Designing a minibinder against a phage tail collar domain

A surface built from short strands, loops and a little helix poses a mixed chemical problem. Nonpolar side chains lie among charged groups and stretches of polar backbone, and a binder has to displace water from this patchwork without stranding groups that need a partner. The target here was such a surface, on the Phage Tail Collar Domain from unclassified Hyphomicrobiales, and the binder was a helical protein of 88 residues.

Target sequence: MKPILGTIQIFPFNFAPTGWALCNGMLLSIAQNQPLFSLIGPTYGGNGTTDFALPTLAPLGPEGPSYYIAIHGDYPTR

Starting binder sequence: GPSLEEIIDNLIEVLNINSIVLVRLGAAVAASESLSEEEKRRLRKKLRKRARKLIRLSKVMRRLAPEEDQREMIDDKLIFHRNFIKKQ

In silico complex, binder last:
Amino acid sequence: MKPILGTIQIFPFNFAPTGWALCNGMLLSIAQNQPLFSLIGPTYGGNGTTDFALPTLAPLGPEGPSYYIAIHGDYPTR
Amino acid sequence: GPSLEEIIDNLIEVLNINSIVLVRLGAAVAASESLSEEEKRRLRKKLRKRARKLIRLSKVMRRLAPEEDQREMIDDKLIFHRNFIKKQ
């Protein structure tokens, strides 16, 4: 079950499933997340040279459901 | 907790982000010289499946959206994802 990189889904969890990150505006390294950066860039923050931010989407409740973005997934390298 | 209007605004942003990702991945698949035709077909099928899920989400959102401008934006995304599926 390999997701499409950069897609956003709602999950009922209070933890990020493997390969997903919470949409809480956190900064990610461009060097370690180049494919995702090519899709969303610095649209949601970060300096655009070493880091970029994930979207900020408020959770539906304190223990979820929450919004998650796929940080691993299908992406053609060429 | 967030109001219904705020929840629908967030979901519209989810639709916007997912539509950008679908377009960019679709273009990357079409432009790839290294993917086999079978790999391209598999990825296009996954992109269409995702767009169909976004259409289903959009229909629920349309029923729940309290503001007319939200419903108009959701209708635009319904059209977008239906057209995306046809092009893949």
């Amino acid at each position: 079950m390999k997701p499409i990189l950069g897609t956003i889904q709602i999950f009922p969890f209070n933890f990020a499933p493997t390969g997903w990150a919470l949409c809480n505006g956190m900064l990610l390294s461009i060097a370690q997340n180049q494919p995702l950066f090519s899709l969303i860039g610095p649209t949601y923050g970060g300096n655009g040279t070493t880091d970029f931010a994930l979207p900020t989407l408020a959770p539906l409740g304190p223990e979820g459901p929450s919004y998650y973005i796929a940080i691993h997934g299908d992406y053609p390298t060429r | 907790g967030p109001s219904l209007e705020e929840i629908i605004d967030n979901l519209i942003e989810v639709l916007n982000i997912n539509s950008i990702v679908l377009v960019r991945l679709g273009a990357a698949v079409a432009a790839s010289e290294s993917l086999s035709e079978e790999e391209k077909r598999r990825l296009r099928k996954k992109l269409r499946k995702r767009a169909r899920k976004l259409i289903r989400l959009s229909k629920v959102m349309r029923r729940l959206a309290p503001e007319e401008d939200q419903r108009e934006m959701i209708d635009d995304k319904l059209i977008f994802h239906r057209n995306f599926i046809k092009k893949q």

All structures and effects on binding were predictions, drawn from computer-built interfaces rather than from measurement. At each step a script made substitutions in the running best binder, and the variant was compared with it. The starting design served as the first running best, although the model could not place it on the target with confidence.

Step 1. Asn10Tyr/Glu13Trp put large aromatic side chains in the binder's first helix, at positions with no reliable contacts to go by. The pair was predicted to be harmful. The variant had no dependable placement either, so there were no contacts to explain the decline, and both substitutions were dropped.

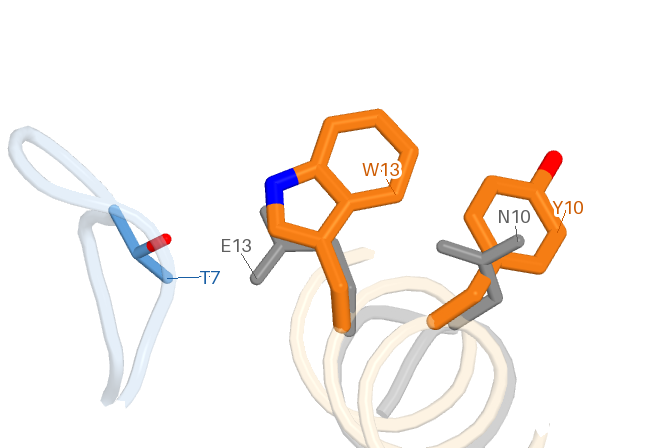
Asn10Tyr/Glu13Trp near target Thr7, with the old binder laid onto the new pose; in the close-ups, old side chains are gray, new ones orange and target residues blue. Here and below, any dashes link polar atoms that lie close in one sampled model; the description keeps to bonds found in a majority of the models.

Step 2. Lys46His exchanged a long, positive side chain in the second helix, its partners unknown, for a shorter and mostly neutral ring. The variant was predicted to bind more weakly and was set aside. The lost charge or reach may have mattered, but the binder's position remained too uncertain to tell.

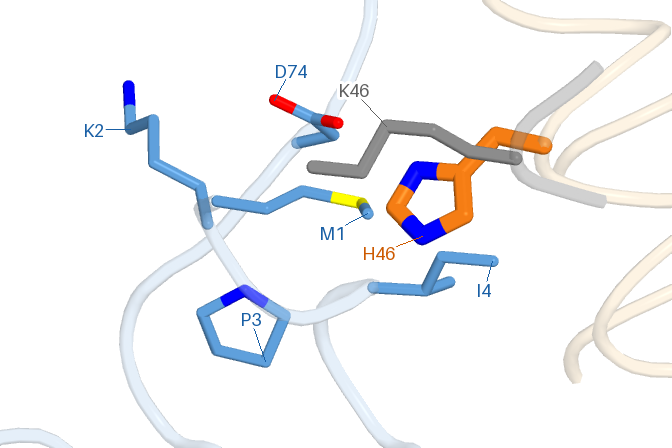
Lys46His with target Met1, Lys2, Pro3, Ile4 and Asp74.

Step 3. Arg42Tyr/Arg50Ile removed positive charges from the second helix, where neither arginine had an established contact. The modelled interaction got weaker. No trustworthy arrangement emerged, and the cost could not be divided between the substitutions. The starting design remained the running best.

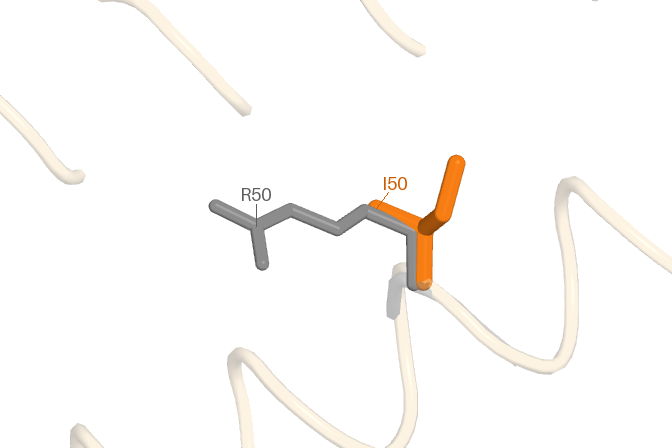
Arg50Ile, with the old binder laid onto the new pose and no target residue close enough to draw.

Step 4. Val21Ser/Arg24Gln replaced a nonpolar residue and a charged one in the first helix with neutral polar residues. What the originals touched was unresolved. By the model, this variant was less likely to bind. Its placement was just as doubtful, leaving the cause open, and it was not kept.

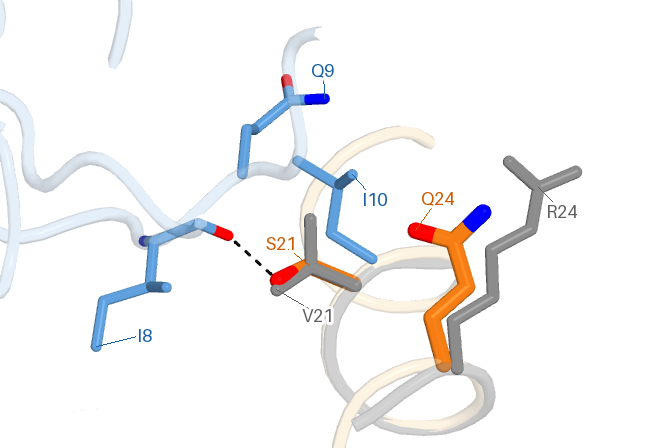
Val21Ser/Arg24Gln near target Ile8, Gln9 and Ile10, with the old binder laid onto the new pose.

Step 5. Asn18Ile swapped an amide in the first helix, with no known partner at this stage, for a branched hydrocarbon. This was expected to hurt, and Asn18 stayed. Isoleucine cannot form side-chain hydrogen bonds, a possible reason, though no reliable complex was available to support it.

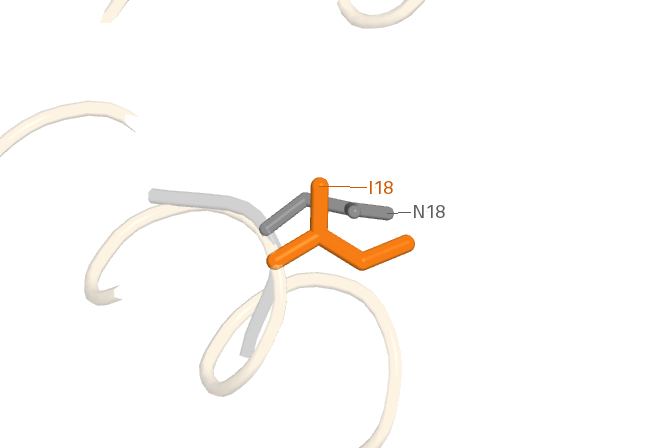
Asn18Ile, with the old binder laid onto the new pose and no target residue within drawing range.

Step 6. Arg50Ile was tried alone in the second helix, again without defined contacts for the arginine. Weaker binding was predicted, and the substitution was discarded. The variant still lacked a convincing position on the target, but the comparison showed that this substitution was unfavorable in the model even with Arg42 intact.

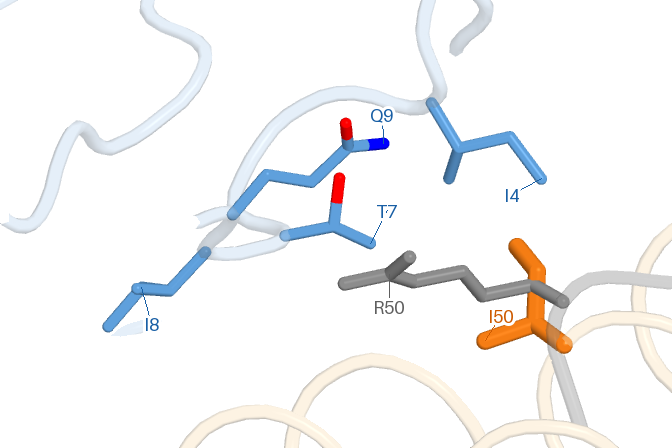
Arg50Ile with target Ile4, Thr7, Ile8 and Gln9.

Step 7. Glu13Lys/Ser34Asp reversed a charge in the first helix and added a negative one in the loop between the first and second helices. Neither original residue had assignable contacts. The modelled interaction got stronger, and the variant became the running best. The binder now settled into a credible position, with Lys13 lying against target Leu57 and Asp34 just grazing target Thr77 and Arg78. The hydrocarbon stem of lysine may have suited the leucine, and aspartate may have felt some attraction to the arginine, but neither substitution was tested alone.

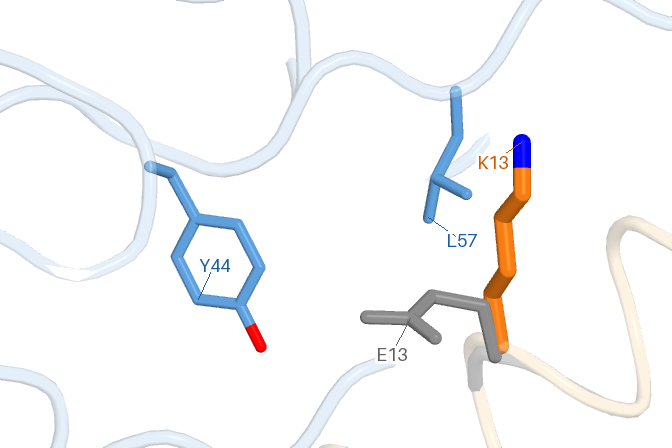
Glu13Lys with target Tyr44 and Leu57.

Step 8. Pro2Tyr altered the loop at the binder's N-terminus, where the proline rested on target Leu60. The substitution was predicted to be harmful and was not retained. With tyrosine, the model no longer placed the binder reliably. A compact, rigid proline perhaps fitted beside the leucine better than a large ring on a more flexible backbone.

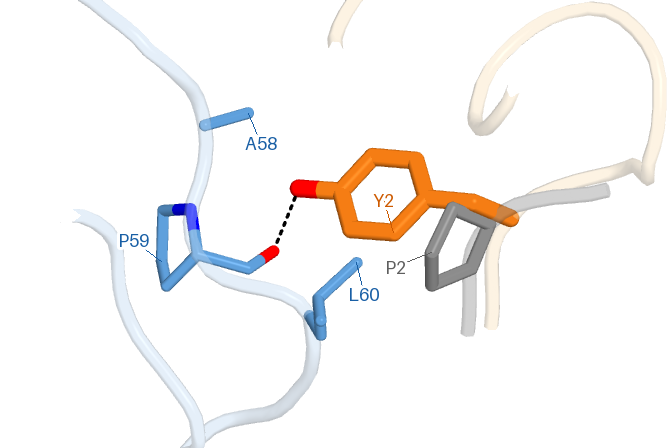
Pro2Tyr with target Ala58, Pro59 and Leu60.

Step 9. Asn10Met/Ile17Tyr changed interface residues in the first helix. Asn10 had contacted target Leu57 and Tyr67, while Ile17 sat against target Ile8, Tyr44 and Pro55. The variant was predicted to bind much more weakly, and its placement became uncertain. Tyrosine may have been too large for the nonpolar spot that isoleucine occupied, although the methionine could also have been responsible. The running best was unchanged.

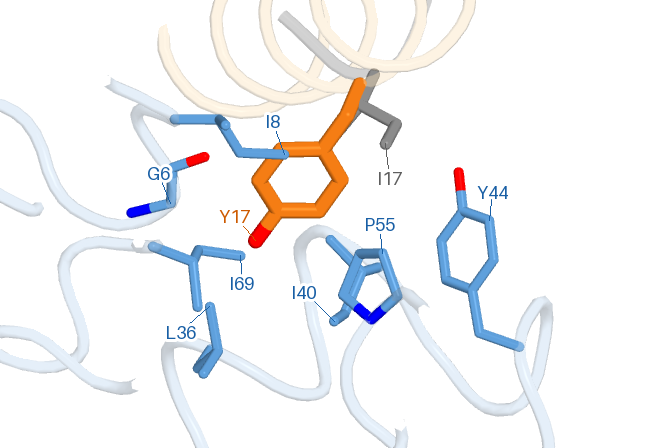
Ile17Tyr among target Ile8, Ile40, Tyr44 and Pro55, with the variant laid onto the earlier design's pose.

Step 10. Leu25Trp enlarged a first-helix side chain that touched target Ile4, Leu39 and Tyr75. The model made this variant less likely to bind, so it was dropped. Yet tryptophan kept those partners, reached target Asp74 and Pro76, and hydrogen-bonded to the backbone of target Leu5. Binder Arg24 also gained a hydrogen bond to the backbone of target Ser38. The added contacts did not explain the result; the bulky ring may have kept the helix from seating comfortably.

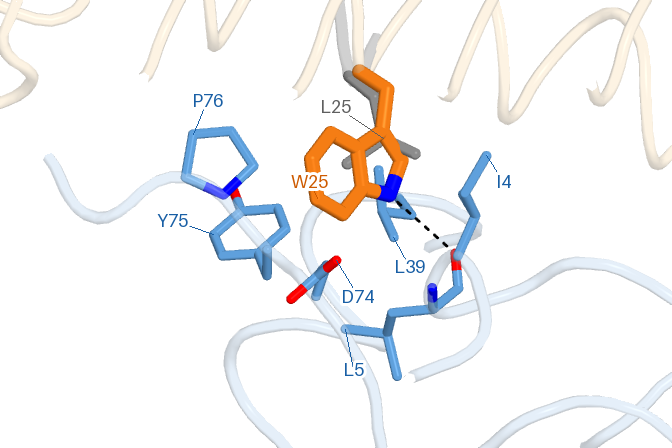
Leu25Trp with target Ile4, Leu5, Leu39, Asp74, Tyr75 and Pro76.

Step 11. Leu25Ile kept the size of the side chain facing target Ile4, Leu39 and Tyr75, but moved its branch nearer the backbone. This was predicted to be helpful and was carried forward. Isoleucine touched the same residues, so the contacts alone offered no explanation. A shape with less bulk at its tip plausibly fitted this nonpolar patch better.

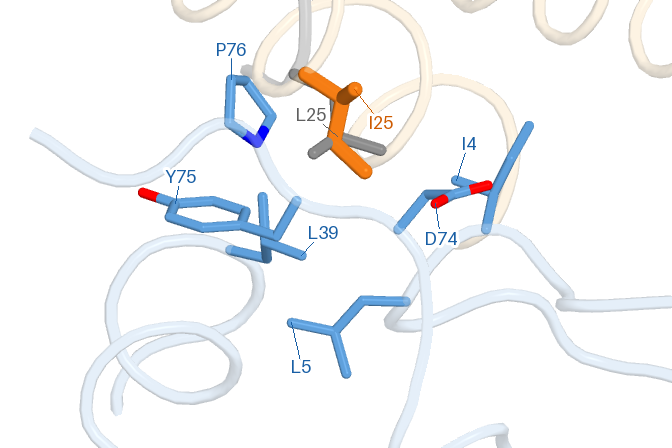
Leu25Ile with target Ile4, Leu39, Tyr75 and their neighbors.

Step 12. Leu47Asp introduced a negative charge in the second helix, where leucine made only glancing contact with target Ile4. The modelled interaction became far weaker, and the model lost confidence in the binder's position. So light a contact hardly accounted for the damage. Aspartate is costly to bury and a poor helix former, so it may have disturbed the binder's own packing as well as the approach to the target. Leu47 was kept.

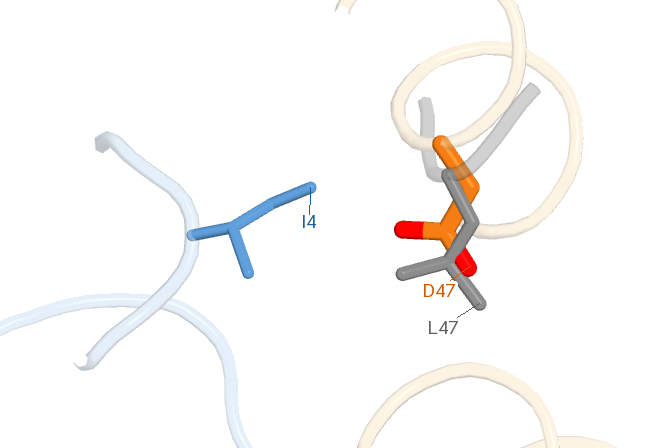
Leu47Asp with target Ile4.

Step 13. Pro2His placed a polar ring at the position where proline met target Leu60. It was expected to hurt a great deal and was not adopted. Histidine still lay against that leucine, while farther along the binder Val21 lost touch with target Leu39. These differences did little to explain so large an effect. Since tyrosine had also fared worse, the rigidity or compactness of proline may have been what counted.

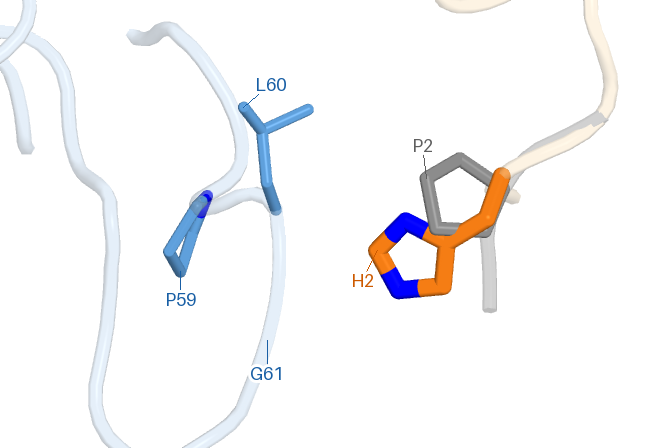
Pro2His with target Pro59, Leu60 and Gly61.

Step 14. Asn18Glu/Arg50Ile changed a residue in each of the first and second helices. Both Asn18 and Arg50 had hydrogen-bonded to the backbone of target Ile8, and Arg50 also leaned on target Ile4 and Thr7. The variant was far less likely to bind, by the model, and could not be positioned reliably. Neither a charged glutamate nor an isoleucine side chain can donate a hydrogen bond, so the target strand probably lost its polar partners. The share due to each substitution was unknown, though Arg50Ile alone had been unfavorable in step 6. Both were rejected.

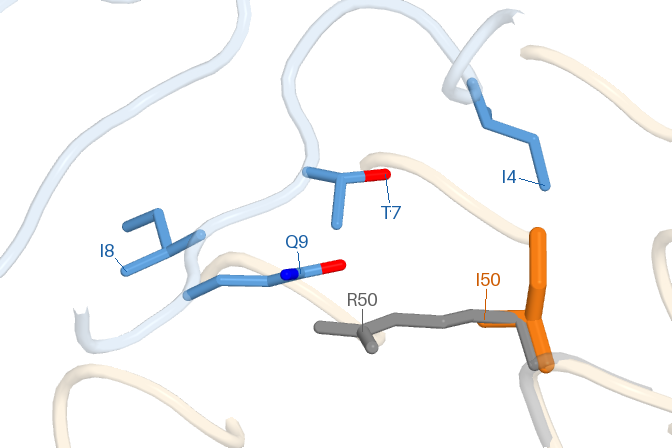
Arg50Ile near target Ile4, Thr7, Ile8 and Gln9, with the variant laid onto the earlier design's pose.

Step 15. Ile25Val trimmed one carbon from the side chain in contact with target Ile4, Leu39 and Tyr75. The variant was predicted to bind more tightly and became the running best. Valine held on to target Ile4 and Leu39 but gave up Tyr75, which binder Ala28 now touched, and binder Val21 slipped away from target Leu39. Taken with the tryptophan and isoleucine results, this suggested a cramped spot where a small side chain branched near the backbone let the helix settle more easily.

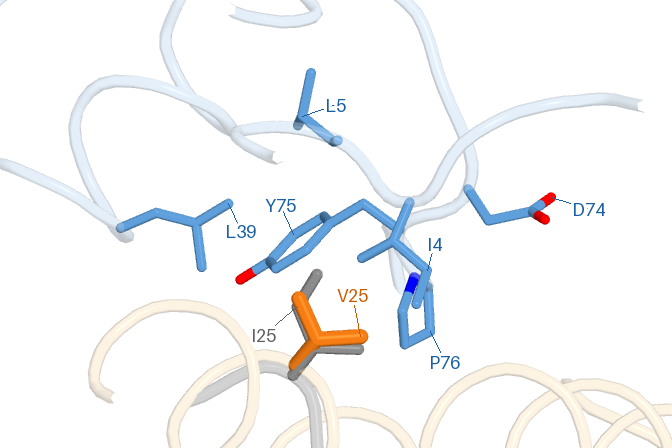
Ile25Val with target Ile4, Leu39, Tyr75 and the surrounding residues.

Step 16. Asn18Gln/Ser32Ala lengthened an amide in the first helix and removed a hydroxyl from the following loop. Asn18 had touched target Ile8 and hydrogen-bonded to its backbone, while Ser32 had bonded to the backbone of target Arg78. The modelled interaction got much stronger, and both substitutions were carried forward. Gln18 hydrogen-bonded to the backbone of target Gly6 as well as Ile8, and lay along target Thr7 and Ile8. Ala32 merely brushed target Pro76. Elsewhere, binder Val14 met target Leu57, binder Val21 regained target Leu39, and binder Leu43 reached target Pro76. The longer amide probably matched the strand better, but releasing the serine's hydrogen bond might also have let the binder reseat, and no variant separated these effects.

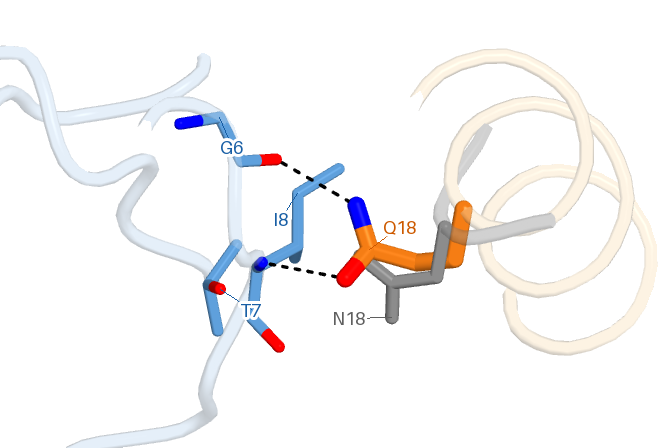
Asn18Gln with target Gly6, Thr7 and Ile8.

Step 17. Arg24Lys exchanged one positive side chain for another in the first helix, where arginine lay on target Leu39 and hydrogen-bonded to its backbone. The change was predicted to be harmless but no real gain, so Arg24 stayed. Lysine still rested on target Leu39 and bonded instead to the backbone of target Ser38, while binder Leu43 lost contact with target Pro76. Either residue apparently supplied a long stem and a hydrogen-bond donor suited to this short target helix.

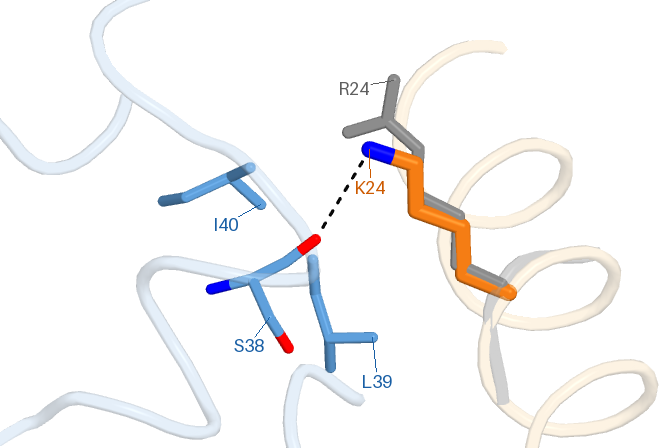
Arg24Lys with target Ser38, Leu39 and Ile40.

The best design overall came from step 16 and carried Glu13Lys/Asn18Gln/Leu25Val/Ser32Ala/Ser34Asp. It was predicted to bind far more tightly than the starting design, with a confidently modelled interface.

Final binder sequence: GPSLEEIIDNLIKVLNIQSIVLVRVGAAVAAAEDLSEEEKRRLRKKLRKRARKLIRLSKVMRRLAPEEDQREMIDDKLIFHRNFIKKQ

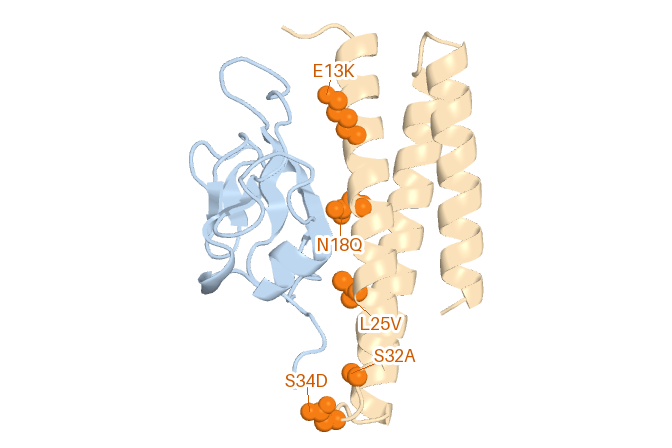
The whole final complex, with the target pale blue, the binder pale orange and side chains that differ from the start shown as orange spheres.

For this target, the predictions favored a first helix that laid modestly sized nonpolar side chains across a hydrophobic surface. Binder Val14 and Ile17 covered target Ile8 and its surroundings, Val21 and Val25 met target Leu39, and Ala28 and Val29 lay by target Pro76. Position 25 gave the clearest size preference, with valine ahead of isoleucine, then leucine, then tryptophan. At the edges, the model preferred proline at binder position 2 against target Leu60 and leucine at position 47 against target Ile4. Lys13 reached target Leu57, though its benefit was seen only together with Asp34.

The favored polar residues were long hydrogen-bond donors directed at the target's backbone: Gln18, introduced along with Ala32, at target Gly6 and Ile8; Arg50 at target Ile8; and arginine or lysine at position 24 near target Ser38 and Leu39. Binder Arg42 and Lys46 formed salt bridges with target Asp74, supporting positive charge there. The predictions argued against the aromatic rings tried at positions 2, 25 and 46, isoleucine at 18 or 50, and aspartate at 47. They favored a close fit with backbone groups satisfied over simply touching more of the target.